The target is ubiquitin-related modifier 1 from Vairimorpha, a small protein of the ubiquitin-like family.

Target sequence: MIVKFSGSSDTTLNNKSYTMHNLKSVRDVFIQIHKDITVEFTNADGSIKDGVLCLLDDSDWELTNCYESDIKNVHTITLINTIHGG

The binder is a nanobody, starting from this sequence: QVQLVESGGGLVQPGGSLRLSCAASGFPFHDYLFSWVRQAPGEGFEWVSSIDYDGSTRDGDSAKGRFTTSRDDAKNTLYLQMSNLQPEDTGVYYCATWRRYDGHPSKTSWGQGTQVTVSS

Folding the sequences together gives this model.
Amino acid sequence: MIVKFSGSSDTTLNNKSYTMHNLKSVRDVFIQIHKDITVEFTNADGSIKDGVLCLLDDSDWELTNCYESDIKNVHTITLINTIHGG
Amino acid sequence: QVQLVESGGGLVQPGGSLRLSCAASGFPFHDYLFSWVRQAPGEGFEWVSSIDYDGSTRDGDSAKGRFTTSRDDAKNTLYLQMSNLQPEDTGVYYCATWRRYDGHPSKTSWGQGTQVTVSS
């Protein structure tokens, strides 16, 4: 599984892909992002931050019920920060 | 129902300009935040800009100095004025809207996208 970012204040994130292995849920992916990559998009408990879009294989995660989405066959998760300040 | 319809895309030469529109319906427009995002062929999505309900904007790195985001609450329309377009600006441009929920913004809808092609 690949994770990508856009709209980050750290511009080095906006052009990179991060590989993740053996994660069972969206929540676990978001926990690992916070722990290992950046605190900008997700919280330590695996919740998504305000103003962040989540795409699963370029589809809005809300179509598959957000945190309840089955990621077994998802190849790419993209997080886009679209609200700064707010 | 919340609906967003993007328009104004097309084919333009490098250095050219386009004005994209996002017509909104089904919600009280002035209470909502808006963002432009884009997707180039074979690439992921990129945040372009955002606009708050008071008209304050934030621009992504690729938009700074070239793109201007605005809103017309009387017409329920969001705009993206693009100038000095380059081939790397080619892609499908989407508008997304946000609603505050319990004091926090929450995304509520995407449009279908409008194609922008910059080619000589």

The site on the target spans a hydrophobic strand surface (Val52, Leu53, Leu55, Ile80), nearby acidic residues (Asp50, Asp58, Asp60, Glu62) and the tail from Thr82 to Gly85. Both chains are numbered sequentially, with no antibody numbering scheme. Mutations are always in the binder.

Every structure and outcome here comes from computation, and no affinity has been measured.

## Trial 1: Ser50Ala

The starting design has no reliable pose, so Ser50, in CDR2, has no known partner. The short version for Ser50Ala: likely worse binding. The pose stays uncertain, so contacts cannot explain the cost of losing this hydroxyl.

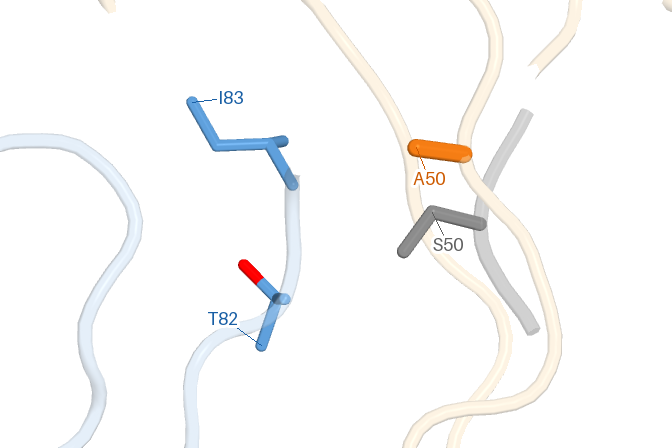
Ser50Ala near target Thr82 and Ile83, with the old side chain in gray, the new one in orange and target residues in blue. Dashes in these pictures mark polar contacts in a single prediction; the description keeps to bonds found in a majority of the models.

## Trial 2: Ser35His

Ser35, in CDR1, likewise has no assignable contacts. With Ser35His, predicted binding deteriorates relative to the running best, still the starting design. No trustworthy pose emerges to show why.

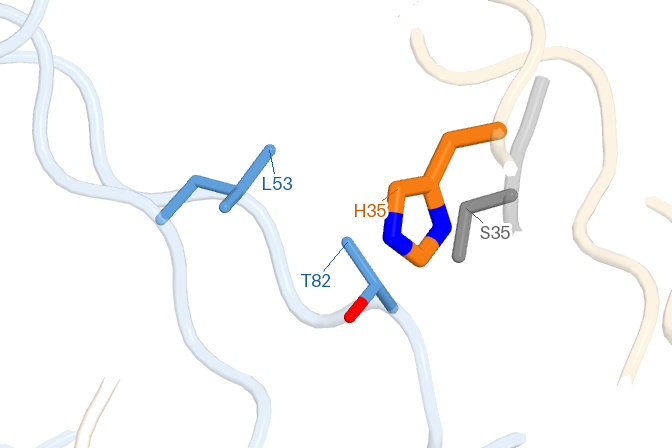
Ser35His with target Leu53 and Thr82.

## Trial 3: Lys107Arg

This mutation swaps one positive side chain for another in CDR3, where contacts are still undefined. Its predicted effect on binding is about neutral. The pose remains unresolved, and Lys107 stays.

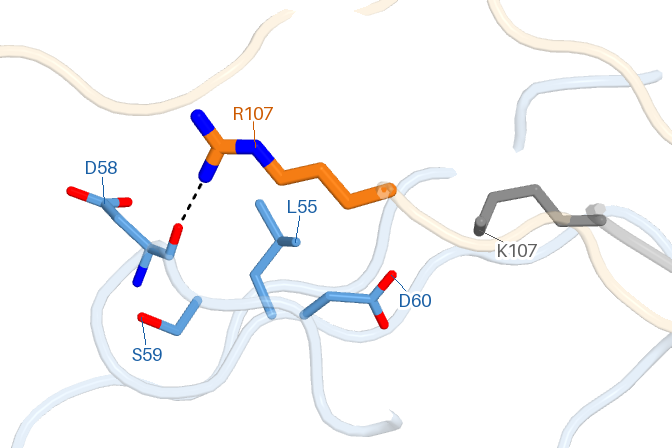
Lys107Arg near target Leu55, Asp58, Ser59 and Asp60, with the old binder laid onto the new pose.

## Trial 4: Thr108His

Next door in CDR3, Thr108 has no established partner either. Modelling places Thr108His above the running best, and it is carried forward.

A credible pose now appears, with His108 resting against target Leu53 and Glu62 and hydrogen bonding to Asp60 and Glu62. A flat ring with polar nitrogens plausibly suits this border between hydrophobic and acidic surface.

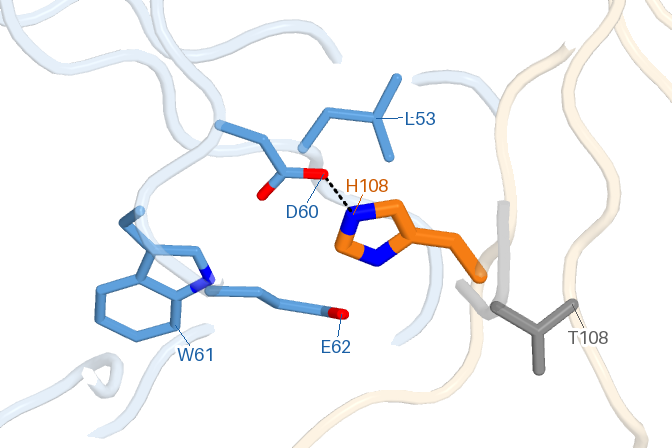
Thr108His with target Leu53, Asp60, Trp61 and Glu62.

## Trial 5: Arg58Trp and Pro105Tyr

Arg58, in CDR2, lies against target His84 and hydrogen bonds to its backbone, while Pro105, in CDR3, makes no lasting contact. The short version for Arg58Trp with Pro105Tyr: likely better binding. Both are kept.

Trp58 still contacts His84, without the hydrogen bond. Tyr105 packs against target Ile83 and bonds through its backbone to Asp50. Broad aromatic faces may cover the tail well, though the credit cannot be divided between them.

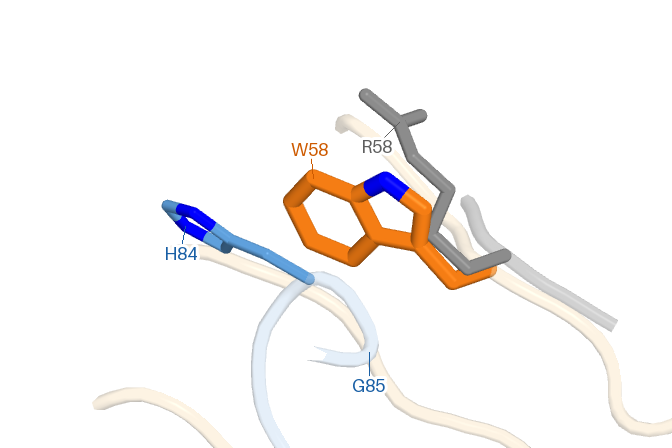
Arg58Trp with target His84 and Gly85.

## Trial 6: Tyr32Arg

Tyr32, in CDR1, has no consistent contact with the target. After Tyr32Arg, predicted binding is essentially unchanged. Arginine finds no partner either, and the running best keeps its tyrosine.

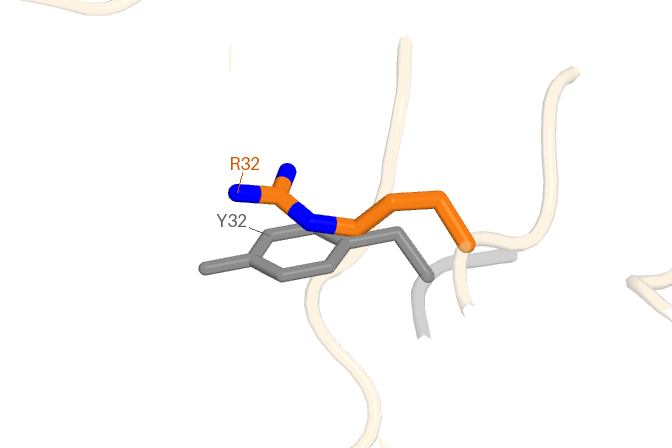
Tyr32Arg, with no target residue close enough to draw.

## Trial 7: Ala96Leu

Ala96, at the base of CDR3, makes no steady contact. The computed effect of Ala96Leu on binding is an improvement, and it joins the running best. Leu96 reaches target Leu53, suggesting that the longer hydrophobic side chain fills space alanine leaves empty.

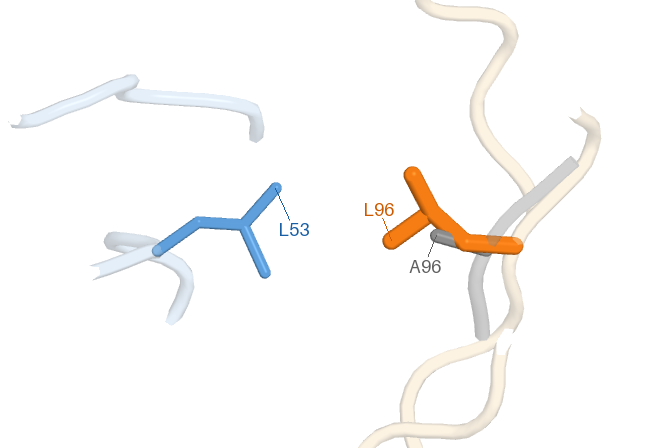
Ala96Leu with target Leu53.

## Trial 8: Tyr32Arg and Trp98Leu

Tyr32 is still out of contact, whereas Trp98, in CDR3, covers target Gly51, Val52 and Leu53 and hydrogen bonds to Thr82. The prediction puts Tyr32Arg with Trp98Leu above the running best, and both carry forward.

Leu98 packs against target Ile83 instead. Binder His108 gains a hydrogen bond to Thr82, Lys107 meets Glu62 and Tyr105 settles against Asp50. Meanwhile, binder Ser35 and Trp47 stop packing against Thr82, and Leu33 against Ile83.

Arg32 touches nothing and was neutral earlier, so Leu98 is the likelier cause. Removing the bulky ring may let CDR3 seat differently.

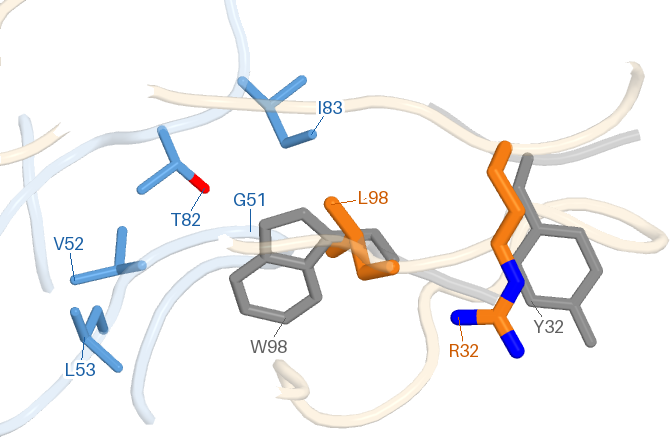
Trp98Leu and Tyr32Arg, with target Gly51, Val52, Leu53, Thr82 and Ile83.

## Trial 9: Ser50Val and Leu98Val

Ser50 hydrogen bonds to the backbone of target Thr82, and Leu98 sits against Ile83. The short version for these two valines: likely much worse binding.

Val50 contacts target His84 but has no hydroxyl for the bond, and the shorter Val98 only grazes Ile83. Either loss could matter, and a new bond from binder Ser35 to the Thr82 backbone apparently does not compensate.

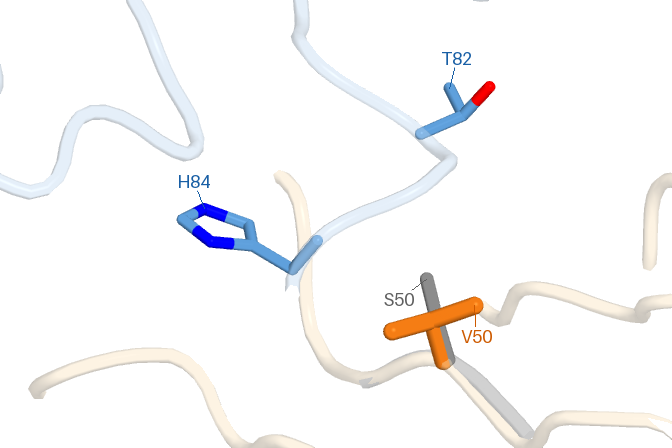
Ser50Val with target Thr82 and His84.

## Trial 10: Ser35Tyr and Trp58Thr

Ser35 just brushes target Thr82, while Trp58 lies across His84 and Gly85. With Ser35Tyr and Trp58Thr, predicted binding deteriorates sharply.

The model no longer finds a reliable pose. Crowding at position 35 would fit the earlier histidine result, but losing the tryptophan's broad surface could equally be responsible.

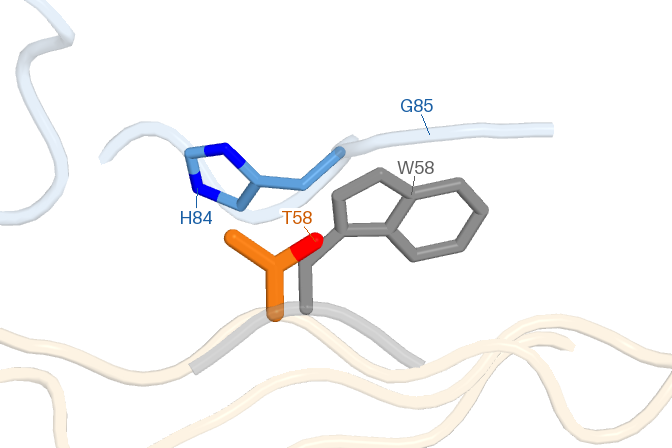
Trp58Thr with target His84 and Gly85.

## Trial 11: Leu96Tyr

In the running best, Leu96 now touches target Leu53 only lightly. The predicted effect of Leu96Tyr on binding is a large reduction.

Tyr96 does pack against Leu53, but binder His108 loses Thr82, Lys107 loses Glu62, and Ser35 and Trp47 move back onto Thr82. Position 96 seems to have room for more than alanine but less than tyrosine.

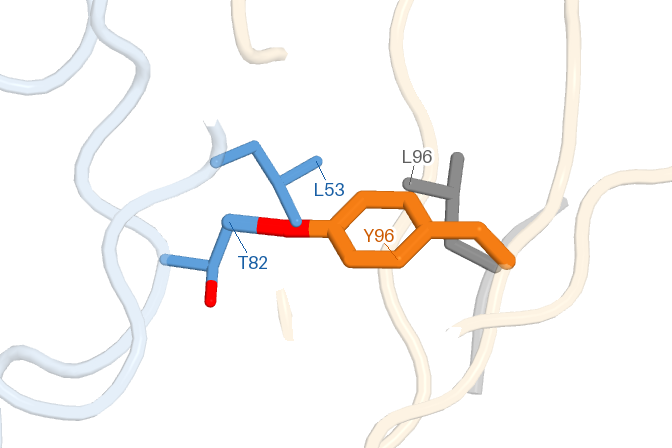
Leu96Tyr with target Leu53 and Thr82.

## Trial 12: Ser56Thr

Ser56, in CDR2, has no regular partner on the target. Modelling places Ser56Thr roughly level with the running best. Threonine makes no steady contact either, which probably explains the indifference, and serine stays.

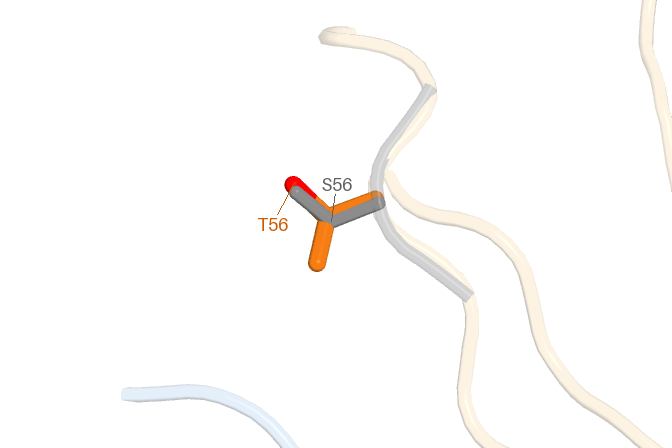
Ser56Thr, with no target residue within drawing range.

## Trial 13: Leu33Phe and Leu98Met

Leu33, in CDR1, skims target Ile83, the residue Leu98 packs against. The short version for Leu33Phe with Leu98Met: likely worse binding.

Phe33 contacts target Thr82 and Ile83, and Met98 reaches Gly51 as well as Ile83. However, binder His108 stops packing against Thr82 as Ser35 and Trp47 move in. One or both mutations may disturb the fit around the tail.

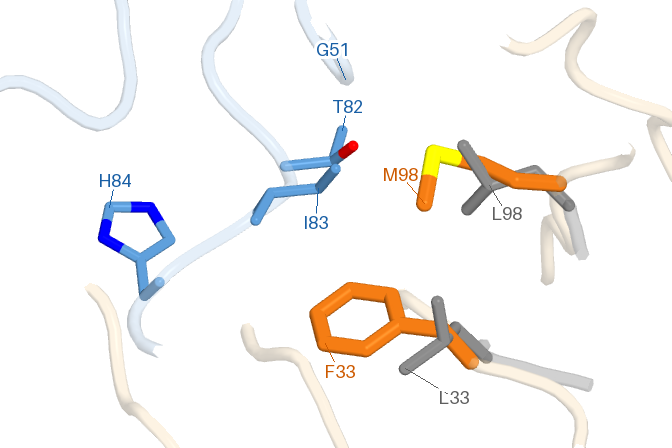
Leu98Met and Leu33Phe, with target Gly51, Thr82, Ile83 and His84.

## Trial 14: Ser50Tyr and His108Leu

Ser50 bonds to the backbone of target Thr82. His108 also hydrogen bonds to Thr82 and packs against it, Gly51 and Leu53. With Ser50Tyr and His108Leu, predicted binding falls steeply.

Tyr50 lies against Ile83 and His84, and Leu108 keeps only Leu53. Binder Ser35 picks up a bond to the Thr82 backbone, but both original bonds are gone. That is a plausible cause, though neither mutation is isolated.

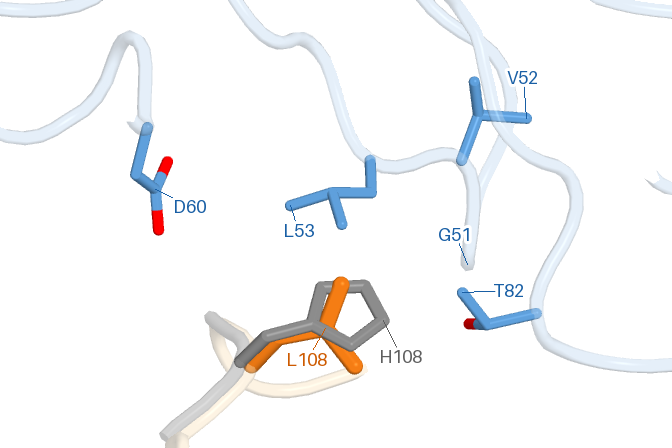
His108Leu with target Gly51, Val52, Leu53, Asp60 and Thr82.

## Trial 15: Leu98Phe

Leu98, the partner of target Ile83, becomes aromatic. The computed effect of Leu98Phe on binding is a large reduction.

Phe98 leaves Ile83 for Gly51, Leu53 and Thr82, much like the original tryptophan. Binder Tyr105 loses its packing with Asp50, Lys107 loses Glu62, and His108 loses its bond to Thr82. This reverses the gains of trial 8, suggesting that a ring here displaces its neighbors.

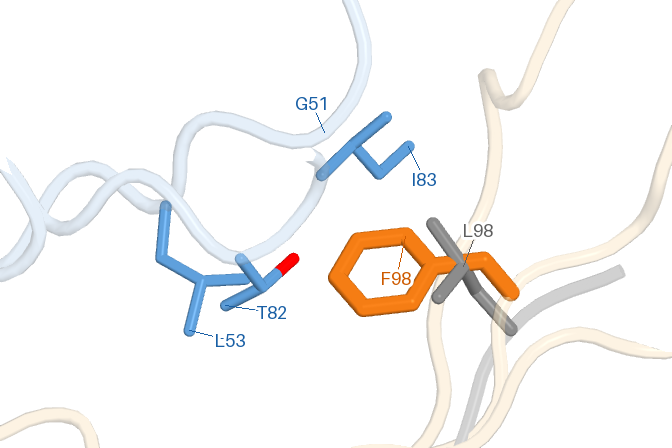
Leu98Phe with target Gly51, Leu53, Thr82 and Ile83.

## Trial 16: Tyr105Pro and His108Thr

These mutations restore two starting residues. Tyr105 contacts target Asp50 and Ile83, and His108 spans Gly51, Leu53 and Thr82. The prediction puts the pair far below the running best.

Pro105 makes no lasting contact. Thr108 touches Leu53 and hydrogen bonds to Glu62, but misses Thr82. Binder Trp58 also loses Gly85 and Leu98 loses Ile83, so the two changes together seem to loosen the hold on the tail.

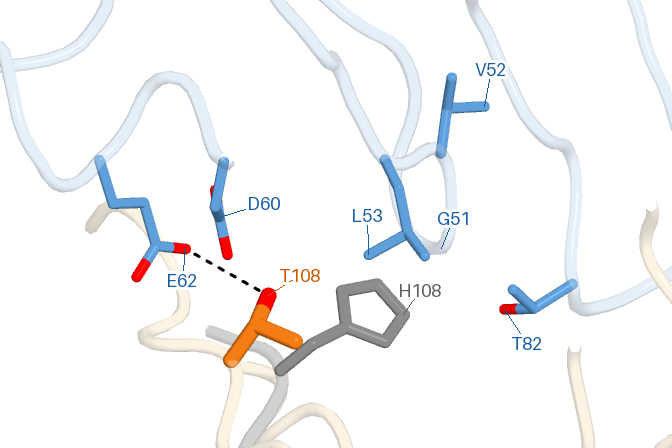
His108Thr with target Gly51, Val52, Leu53, Asp60, Glu62 and Thr82.

## Trial 17: Lys107Pro

Lys107 rests against the acidic target residue Glu62. The short version for Lys107Pro: likely much worse binding.

Pro107 hardly reaches Glu62, and packing is lost between binder Trp58 and Gly85, Leu98 and Ile83, and Tyr105 and Asp50. Proline removes the positive charge and restricts the backbone, so it may reshape CDR3. Arginine, tolerated in the starting design, does neither.

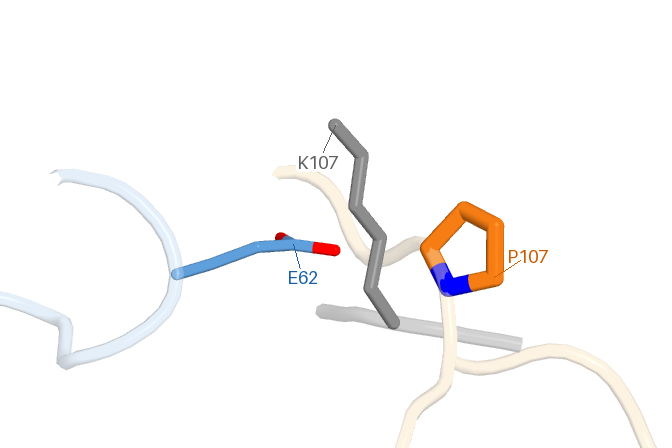
Lys107Pro with target Glu62.

## What this target wants

The overall best design comes from trial 8 and carries Tyr32Arg, Arg58Trp, Ala96Leu, Trp98Leu, Pro105Tyr and Thr108His. It has a confidently modelled interface and is predicted to bind far better than the start.

Final sequence: QVQLVESGGGLVQPGGSLRLSCAASGFPFHDRLFSWVRQAPGEGFEWVSSIDYDGSTWDGDSAKGRFTTSRDDAKNTLYLQMSNLQPEDTGVYYCLTLRRYDGHYSKHSWGQGTQVTVSS

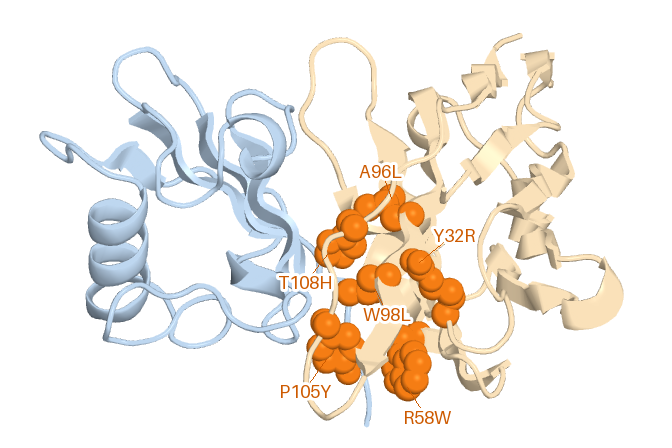
The final complex, with the target in pale blue, the binder in pale orange and side chains that differ from the start as orange spheres.

The predictions favor a binder that holds the target's tail while covering the neighboring strands. On the tail, they favor a small hydroxyl at binder position 50 for the Thr82 backbone, leucine at 98 and tyrosine at 105 for Ile83, and tryptophan at 58 for His84 and Gly85. Support for the choices at 58 and 105 comes only from paired mutations.

Toward the strands, they favor histidine at 108, linking Leu53 to Thr82, a medium aliphatic side chain at 96, and a flexible, positive residue at 107 beside Glu62.

Unmutated framework residues complete the modelled interface. Binder Phe45 and Trp110 cover target Leu55, Trp47 spans Ser6, Gly7, Ile80 and His84, and Asp61 meets Thr11. Gln39 and Trp110 hydrogen bond to target Asp58 and Asp60, respectively.

Binder positions 32 and 56 appear to matter little. The predictions argue against aromatic rings at 96 or 98, proline at 107, replacing Ser50 and probably added bulk at 35. A larger side chain can gain contacts of its own and still lower predicted binding when its neighbors lose theirs.